# Shaping an antibody interface against Sen15

The target was a tRNA-splicing endonuclease subunit Sen15 domain-containing protein from Boletales, or possibly one domain of it: MQNHPSYPVLSQLLAKYPATGGALFQVYNDLTLAQRWTDVEVLDLPACKRAAIKGQRPTTDTDRGPSICVVVPCSLSESISTSWLRAAFTSLDPLPSEIYVAITSEDTSTVYYKISQGIVKPPV

The starting binder was an antibody Fv: VH: EVQLVESGAEVKKPGSSVKVSCKASGYSFSKSVIHWVRQAPGQGLEWMGGIILSYGLIYYAQKFQGRVTITADESTSTAYMELSSLRSEDTAVYYCARVAKGHLLMLDVWGQGTTVTVSS VL: QSALTQPASVSGSLGQSVTISCTGTSSDVGDLRHVSWYQQHPGKAPNLMIYETTRPSGVSNRFSGSKSGNTASLTISGLQAEDEADYYCSSQGRFDPIVFGGGTKLTVL

Modelled complex:
């Protein structure tokens, strides 16, 4: 039985998207437990076949308030496309100027990448 | 042998731009992650940004947002970093470095560095 | 202020051991993650010595890395003259993938 405080919040979306469930679970726990985000909400992004996490990132500066951020969990083992990234942006309302992609690996590490609109895929 | 070979030294005037190239060999460039790091004379290392080629993702340090452009050309296995609106404090050695396969932040191969001097 | 604090310099005699610390000092870093250590000789590119506790191929087993809480340490045993260099730690920041420490100059006496 999972006794982790994050599991009841995530159980519906973990069941809906099992292929990305490990990444979702890792990122949710990192944001809520390690980074201590507040007002965390899990979003369904069907066009990307996964959930995302929205919340308030704690300030890192005495004169900045918390910022609202959206994080999309991915695993290092998957391939994604520029159309996938556009779908992530356009599925969010209001349309954000930036999102974070959180890339997870099997060694439980997570790295966050800030992605702005207008990302250019390198030529083949 | 995995290698990153950067373009030659440049001398630039304030207000101009510089574009540094970083040619990779000895591994599959299309799945690599490349970071750009600079070092001003007598100073420490400063991360500028990077590109995740398999995802087509480009990301920048906030300090350089709006002045730096990172691109890549898979047909030549070359990454590029362009810094615009140059100032004297941009005088530095500019490095490219790749992330080791299967890792996220292990910068295991570095270019030799490109010296950029900004003076009038 | 750097989010990762290293001593500006350390010194040791030939054959001795030294330890270089790297401490996360802001909320941007939190607990240290993906700690790496780089050696840089004058005029040369940085060279990866340690990723977490793993040594890349070709790195002497005199180099080891450890971490406790928000402090990581690089230990160099059996100091040799060639170890005299600058040493940088790095860690993942909260939303920057790489944050570097300010560097430590190692002098071998």
């Amino acid at each position: 039985m999972q006794n982790h405080p994050s599991y009841p919040v995530l159980s519906q979306l973990l069941a809906k998207y099992p292929a990305t469930g490990g990444a979702l679970f890792q990122v949710y726990n990192d944001l809520t437990l390690a980074q201590r985000w507040t007002d965390v909400e899990v979003l369904d992004l069907p066009a990307c076949k996964r959930a995302a996490i929205k919340g308030q990132r704690p300030t890192t500066d005495t004169d900045r308030g918390p910022s609202i951020c959206v994080v999309v969990p991915c695993s290092l083992s998957e391939s994604i496309s520029t159309s996938w990234l556009r779908a992530a942006f356009t599925s969010l309302d209001p349309l954000p100027s930036e999102i974070y992609v959180a890339i997870t690996s099997e060694d439980t590490s997570t790295v966050y990448y800030k992605i702005s609109q207008g990302i250019v895929k390198p030529p083949v | 042998e995995v290698q990153l070979v950067e373009s030659g030294a440049e001398v630039k005037k304030p207000g101009s731009s510089v574009k540094v190239s970083c040619k990779a060999s000895g591994y599959s460039f299309s799945k690599s992650v490349i970071h750009w790091v600079r070092q001003a004379p007598g100073q420490g290392l400063e991360w500028m940004g990077g590109i995740i080629l398999s995802y087509g993702l480009i990301y920048y340090a906030q300090k350089f947002q709006g002045r730096v452009t990172i691109t890549a050309d898979e047909s030549t296995s070359t990454a590029y970093m362009e810094l615009s609106s140059l100032r004297s404090e941009d005088t530095a050695v500019y490095y490219c470095a790749r992330v080791a396969k299967g890792h996220l932040l292990m910068l295991d191969v570095w270019g030799q560095g490109t010296t950029v001097t900004v003076s009038s | 202020q750097s989010a990762l604090t290293q001593p500006a310099s350390v010194s040791g005699s030939l054959g001795q051991s030294v330890t270089i610390s790297c401490t996360g000092t802001s909320s941007d870093v939190g607990d240290l993650r993906h700690v790496s250590w780089y050696q840089q000789h004058p005029g040369k590119a940085p060279n990866l010595m340690i990723y977490e506790t793993t040594r890349p191929s070709g790195v002497s087993n005199r180099f080891s890395g450890s971490k406790s809480g928000n402090t990581a340490s690089l230990t160099i045993s059996g100091l040799q003259a060639e170890d005299e260099a600058d040493y940088y730690c790095s860690s993942q920041g909260r939303f920057d993938p790489i944050v570097f420490g300010g560097g430590t100059k190692l002098t071998v006496l």

The site centred on target strands bearing Ile103, Val111, Tyr112, Tyr113 and Ile115. Beside them lay a loop spanning Leu76 to Ile80, an acidic loop with Glu106 and Asp107, and a helix with Asp30 and Gln35. Heavy-chain Tyr55 lay against target Cys74, Ile80 and Ile103, while heavy-chain Leu104 covered target Leu76, Ile103 and Val111. Light-chain Phe95 met target Trp37, Arg57, Tyr100 and Tyr112.

All structures and outcomes were inferred from computational predictions, not measured. Residues are numbered sequentially along each chain, without an antibody numbering scheme.

## The strands and their rim

In round 1, heavy-chain Y59D was predicted to leave the stability of the complex about unchanged. Tyr59, in CDR-H2, had rested on target Tyr113. Aspartate kept that contact and hydrogen-bonded to the backbone of target Lys114, while heavy-chain Leu57 reached target Val101. These gains may have offset the loss of the ring. The starting design remained the current lead.

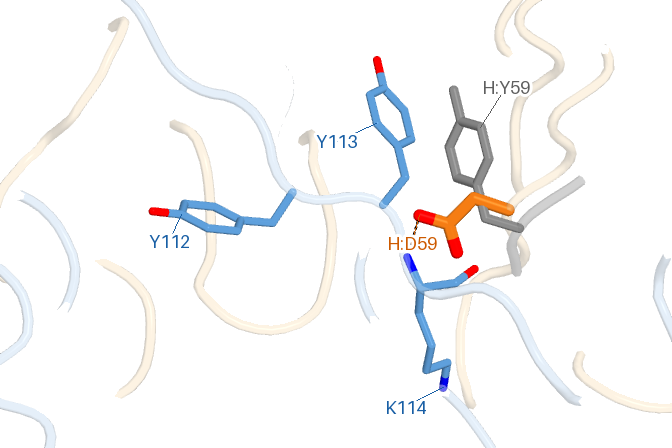
Heavy-chain Y59D is shown with the old side chain in gray, the new one in orange, and target Tyr112, Tyr113 and Lys114 in blue. Throughout, dashed lines are the polar contacts of just the one model drawn; the text follows the consensus of the predictions, so the two can differ.

In round 2, light-chain D28G produced modelled binding roughly equivalent to that of the current lead. Asp28, in CDR-L1, had only grazed target Thr60, and glycine made no lasting contact, so there was apparently little to lose. The substitution was not kept.

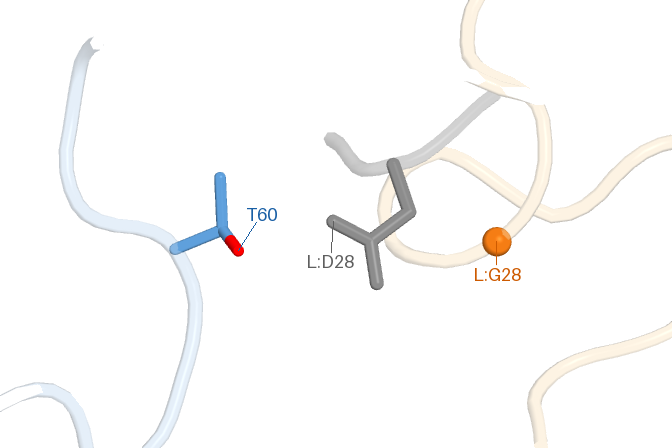
Light-chain D28G is shown beside target Thr60.

In round 3, the predicted affinity of the heavy-chain I58Y/Y59M/L104Y variant decreased sharply. Ile58 had made no steady contact and Tyr59 had touched target Tyr113, while Leu104 of CDR-H3 had nestled among target Leu76, Ile103, Ser105, Ser109 and Val111. The variant could not be placed reliably on the target and was discarded. Tyrosine may have been too bulky for the leucine's niche, but the substitutions were not tested separately.

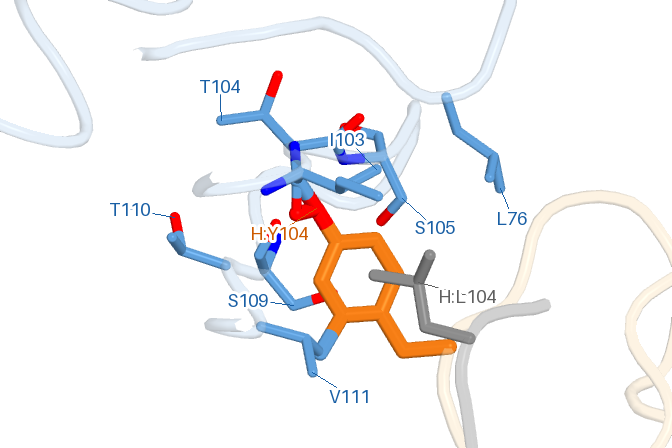
Heavy-chain L104Y is shown among target residues including Leu76, Ile103, Ser105, Ser109 and Val111.

## CDR-H3 and its neighbouring loops

In round 4, heavy-chain V99A was a likely win over the current lead on computed binding. Neither side chain, at the base of CDR-H3, made steady contact with the target. Elsewhere, heavy-chain Gly102 gained a backbone-to-backbone hydrogen bond with target Glu106, and light-chain Pro97 met target Val111. Heavy-chain Leu104 left target Ile103, and light-chain Phe95 left target Arg57. The smaller residue perhaps let the loop settle differently. V99A was carried forward.

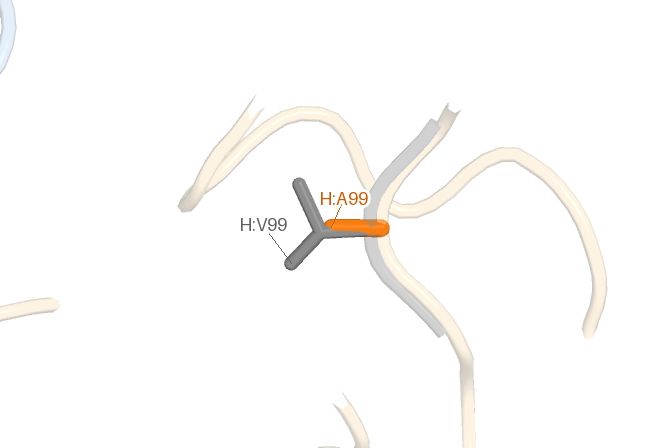
Heavy-chain V99A is shown with the old binder laid onto the new pose and no target residue close enough to draw.

In round 5, heavy-chain G102K was predicted to destabilize the complex. Lysine formed a salt bridge with target Glu106, but the backbone hydrogen bond to that residue gave way to one with target Ser105. The pose shifted, and heavy-chain Tyr59 lost target Val111 as Leu104 regained target Ile103. The charge pair apparently did not repay the disturbance to a backbone arrangement that suited glycine. Gly102 stayed.

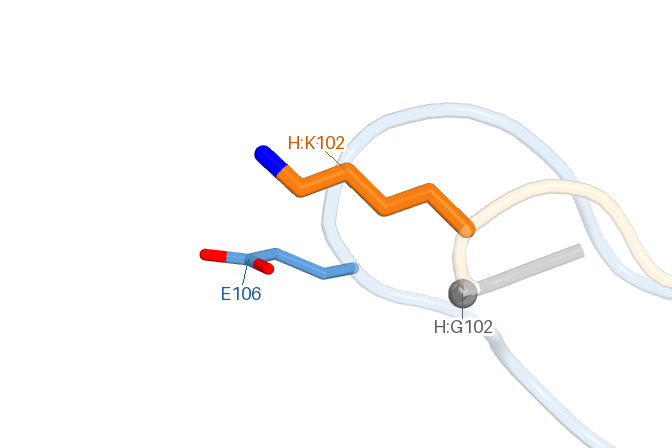
Heavy-chain G102K is shown beside target Glu106, with the old binder laid onto the new pose.

In round 6, heavy-chain G56A with light-chain H34L produced far looser predicted binding than the current lead. Heavy-chain Gly56 had no regular partner, whereas light-chain His34 had lain against target Thr108 and Ser109. Leucine may have been a poor match for these hydroxyl-bearing residues, although no dependable pose emerged and this round alone could not separate the substitutions. Both were dropped.

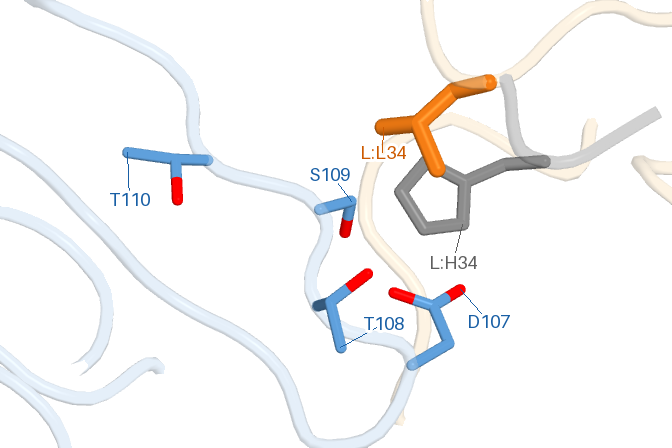
Light-chain H34L is shown with target Asp107, Thr108, Ser109 and Thr110.

In round 7, the computed affinity of the heavy-chain G56R variant was roughly maintained. Like glycine, arginine found no steady partner on the target, suggesting that this CDR-H2 position had room for a long side chain but little use for it. The current lead stood.

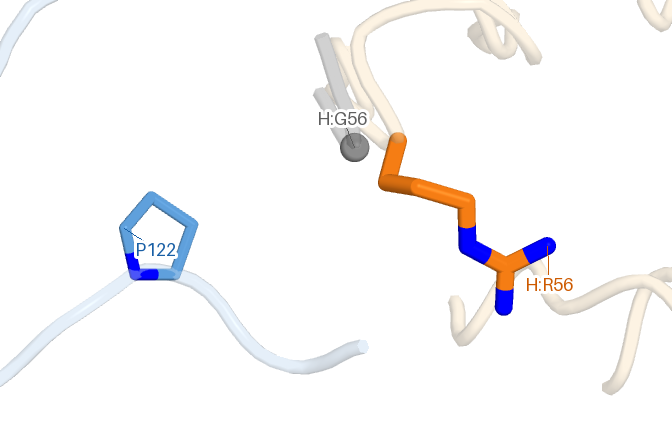
Heavy-chain G56R is shown near target Pro122.

In round 8, heavy-chain D108A with light-chain L32F likely beat the current lead on predicted binding. The former removed a charge from CDR-H3, and the latter added a ring to CDR-L1. Neither position held a steady target contact before or after, so the contacts did not explain the gain. Both substitutions were carried forward.

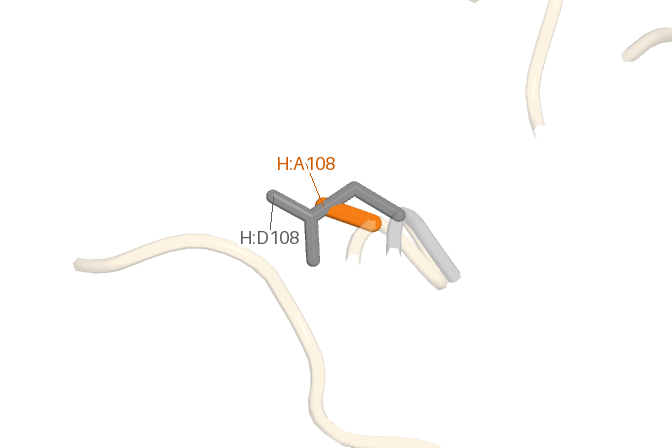
Heavy-chain D108A is shown with no target residue close enough to draw.

## CDR-H2 and the hydrophobic strand face

In round 9, heavy-chain Y59F/L105R was predicted to destabilize the complex severely. Tyr59 had lain along target Val111, Tyr112 and Tyr113, and Leu105 had touched target Ser109. The variant had no trustworthy pose and was rejected. Placing a long, charged arginine near the nonpolar strand face seemed a greater disturbance than removing a hydroxyl, but either could have contributed.

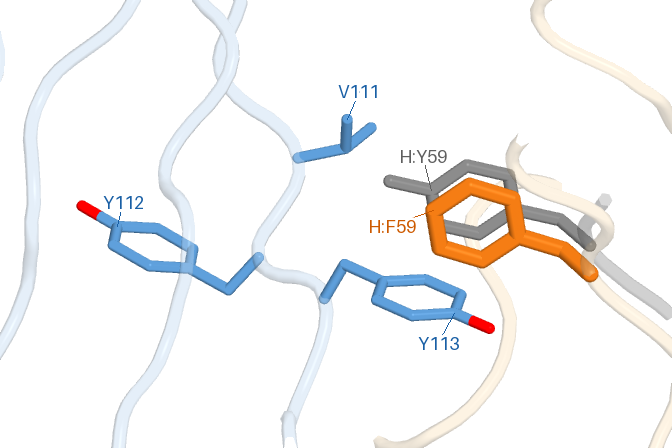
Heavy-chain Y59F is shown against target Val111, Tyr112 and Tyr113.

In round 10, heavy-chain L57M produced tighter modelled binding than the current lead. Leucine had touched target Tyr113, and methionine kept that contact while extending to target Val101 and Ile103. Its longer, unbranched side chain plausibly fitted further into this hydrophobic patch. L57M joined the lead.

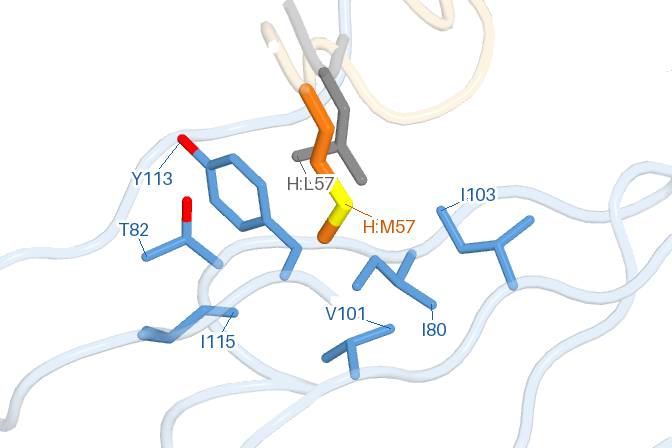
Heavy-chain L57M is shown among target residues including Val101, Ile103, Tyr113 and Ile115.

In round 11, the expected affinity of the heavy-chain S54T/I58F/Y59E variant decreased. Thr54 lost the serine's glancing contact with the target loop around Glu78, and Phe58 remained peripheral. Glu59 touched only target Tyr112, where tyrosine had spanned Val111 to Tyr113. In the shifted pose, heavy-chain Tyr55 lost target Cys74 and Glu78, and new contacts, such as heavy-chain Met57 with target Ile115, apparently did not compensate. No single substitution could be blamed, and none was kept.

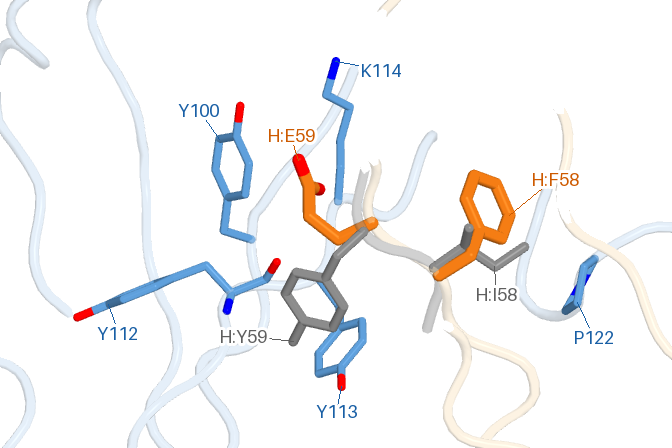
Heavy-chain Y59E and I58F are shown near target Tyr112, Tyr113 and Lys114, with the old binder laid onto the new pose.

In round 12, heavy-chain M57L with light-chain D28I likely tied with the current lead on computed binding. The restored leucine gave up target Val101 and Ile103, and light-chain Ile28 had no steady partner. Among other changes, light-chain Phe32 gained target Leu33 and Ala34, and light-chain His34 hydrogen-bonded to the backbone of target Asp107. These gains may have balanced the loss of methionine. The current lead was retained.

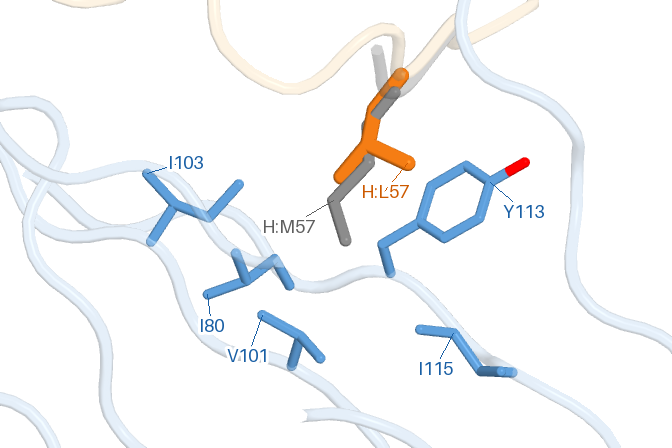
Heavy-chain M57L is shown with target Ile80, Val101, Ile103, Tyr113 and Ile115.

## The target's flanking loops

In round 13, heavy-chain H103Y was predicted to destabilize the complex. His103, in CDR-H3, had both touched and hydrogen-bonded to target Asp107. Tyrosine preserved the contact but not the bond, probably because its hydroxyl could not occupy the place of the histidine's ring nitrogen. His103 stayed.

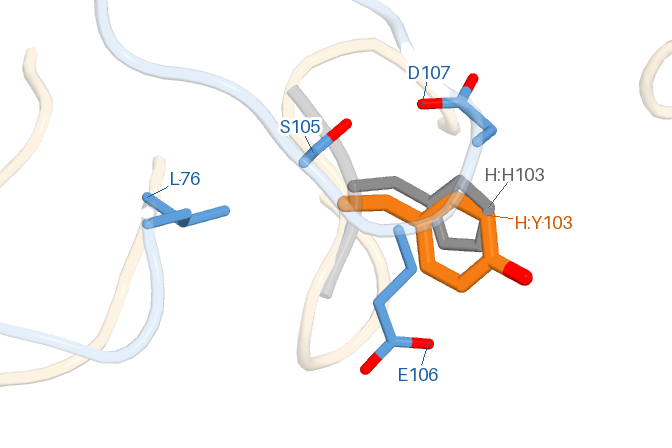
Heavy-chain H103Y is shown with target Leu76, Ser105, Glu106 and Asp107.

In round 14, heavy-chain G56A produced predicted binding about equivalent to that of the current lead. Glycine had brushed the target's tail from Lys121 to Val124, and alanine settled against Val124 without evident benefit. It was not adopted. Its tolerance here pointed to light-chain H34L as the likelier cause of the loss in round 6, although the lead had since changed.

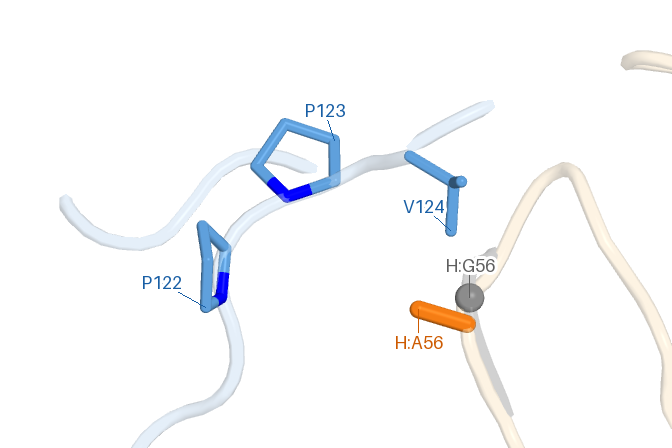
Heavy-chain G56A is shown beside target Pro122, Pro123 and Val124.

In round 15, the modelled affinity of the light-chain D28I/H34K/I98P variant increased. Lys34 kept the histidine's contact with target Ser109 and added target Asp107, bringing a positive charge to the acidic loop. Light-chain positions 28 and 98 still made no steady contact. The pose shifted: heavy-chain Ser54 met target Ser79 and formed a backbone-to-backbone hydrogen bond with target Ile80, and heavy-chain Ile52 met target Tyr113, while heavy-chain Met57 withdrew from target Val101 and Ile103. Lysine offered a plausible explanation, but its effect was not isolated. All three substitutions were carried forward.

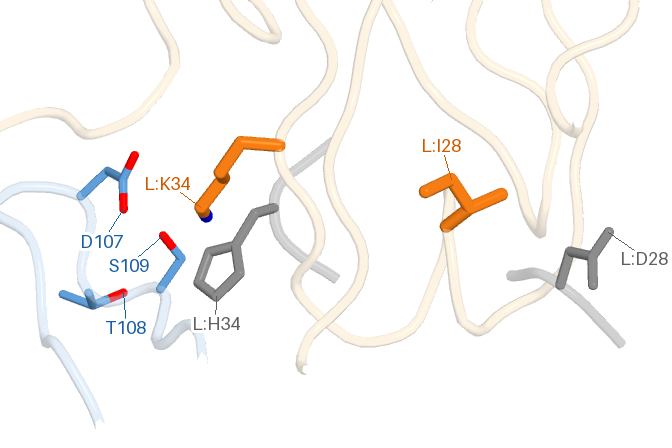
Light-chain H34K and D28I are shown with target Asp107, Thr108 and Ser109.

In round 16, heavy-chain S54E with light-chain F32L/Y51N likely lost to the current lead on predicted binding, and by a wide margin. Heavy-chain Ser54 had hydrogen-bonded to the backbone at target Glu78 and Ile80, whereas glutamate bonded only to that of Ser79. Light-chain Tyr51, a framework residue, had touched and hydrogen-bonded to target Asp107, and the shorter asparagine did neither. Light-chain position 32 stayed marginal. Loosening the hold on both target loops at once probably explained the decline, and the variant was discarded.

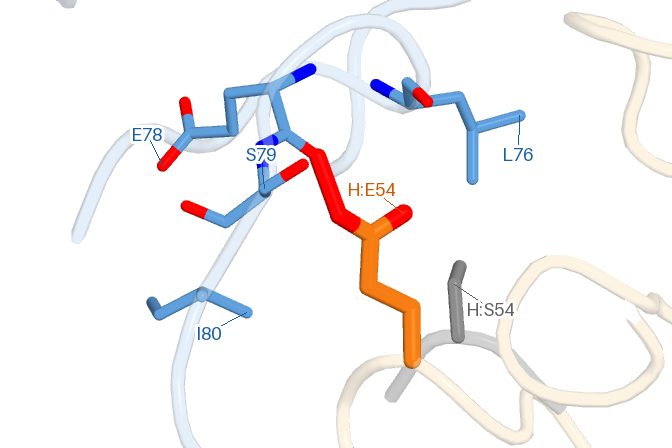
Heavy-chain S54E is shown with target Leu76, Glu78, Ser79 and Ile80.

## The whole interface

The best design came from round 15 and was predicted to bind far better than the starting antibody. It carried heavy-chain L57M/V99A/D108A and light-chain D28I/L32F/H34K/I98P.

Its sequence was: VH: EVQLVESGAEVKKPGSSVKVSCKASGYSFSKSVIHWVRQAPGQGLEWMGGIILSYGMIYYAQKFQGRVTITADESTSTAYMELSSLRSEDTAVYYCARAAKGHLLMLAVWGQGTTVTVSS VL: QSALTQPASVSGSLGQSVTISCTGTSSIVGDFRKVSWYQQHPGKAPNLMIYETTRPSGVSNRFSGSKSGNTASLTISGLQAEDEADYYCSSQGRFDPPVFGGGTKLTVL

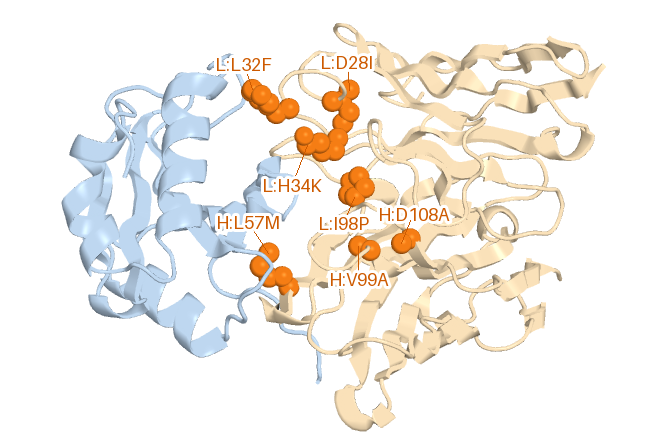
The final complex is shown with the target in pale blue, the binder in pale orange, and side chains that differ from the start as orange spheres.

The predictions favored a hydrophobic centre with polar attachments on either side. Over the target strands, they favored aromatic rings at heavy-chain Tyr55 and light-chain Phe95, and nonpolar side chains at heavy-chain Ile52, Met57 and Leu104. Of these, only Met57 was tested by a single substitution; the case for the others rested mainly on their contacts. Heavy-chain Tyr59 was less demanding, since aspartate served about as well in the starting design.

At the target's acidic loop, the predictions favored glycine at heavy-chain position 102 for its backbone bond to Glu106, and hydrogen-bonding or positive side chains around Asp107, supplied by heavy-chain His103 and light-chain Tyr51 and Lys34. The small heavy-chain Ser54 held the backbone of the target loop around Ser79, and light-chain Arg94 paired with target Asp30. Positions without direct contact also mattered, most clearly heavy-chain 99, where alanine was favored over valine.

The predictions disfavored lysine at heavy-chain 102 and tyrosine at heavy-chain 103, each of which displaced an existing hydrogen bond. With less certainty, because the substitutions came in groups, they also argued against extra bulk at heavy-chain 104, a charge at heavy-chain 54 or 105, leucine at light-chain 34, and a shorter side chain at light-chain 51.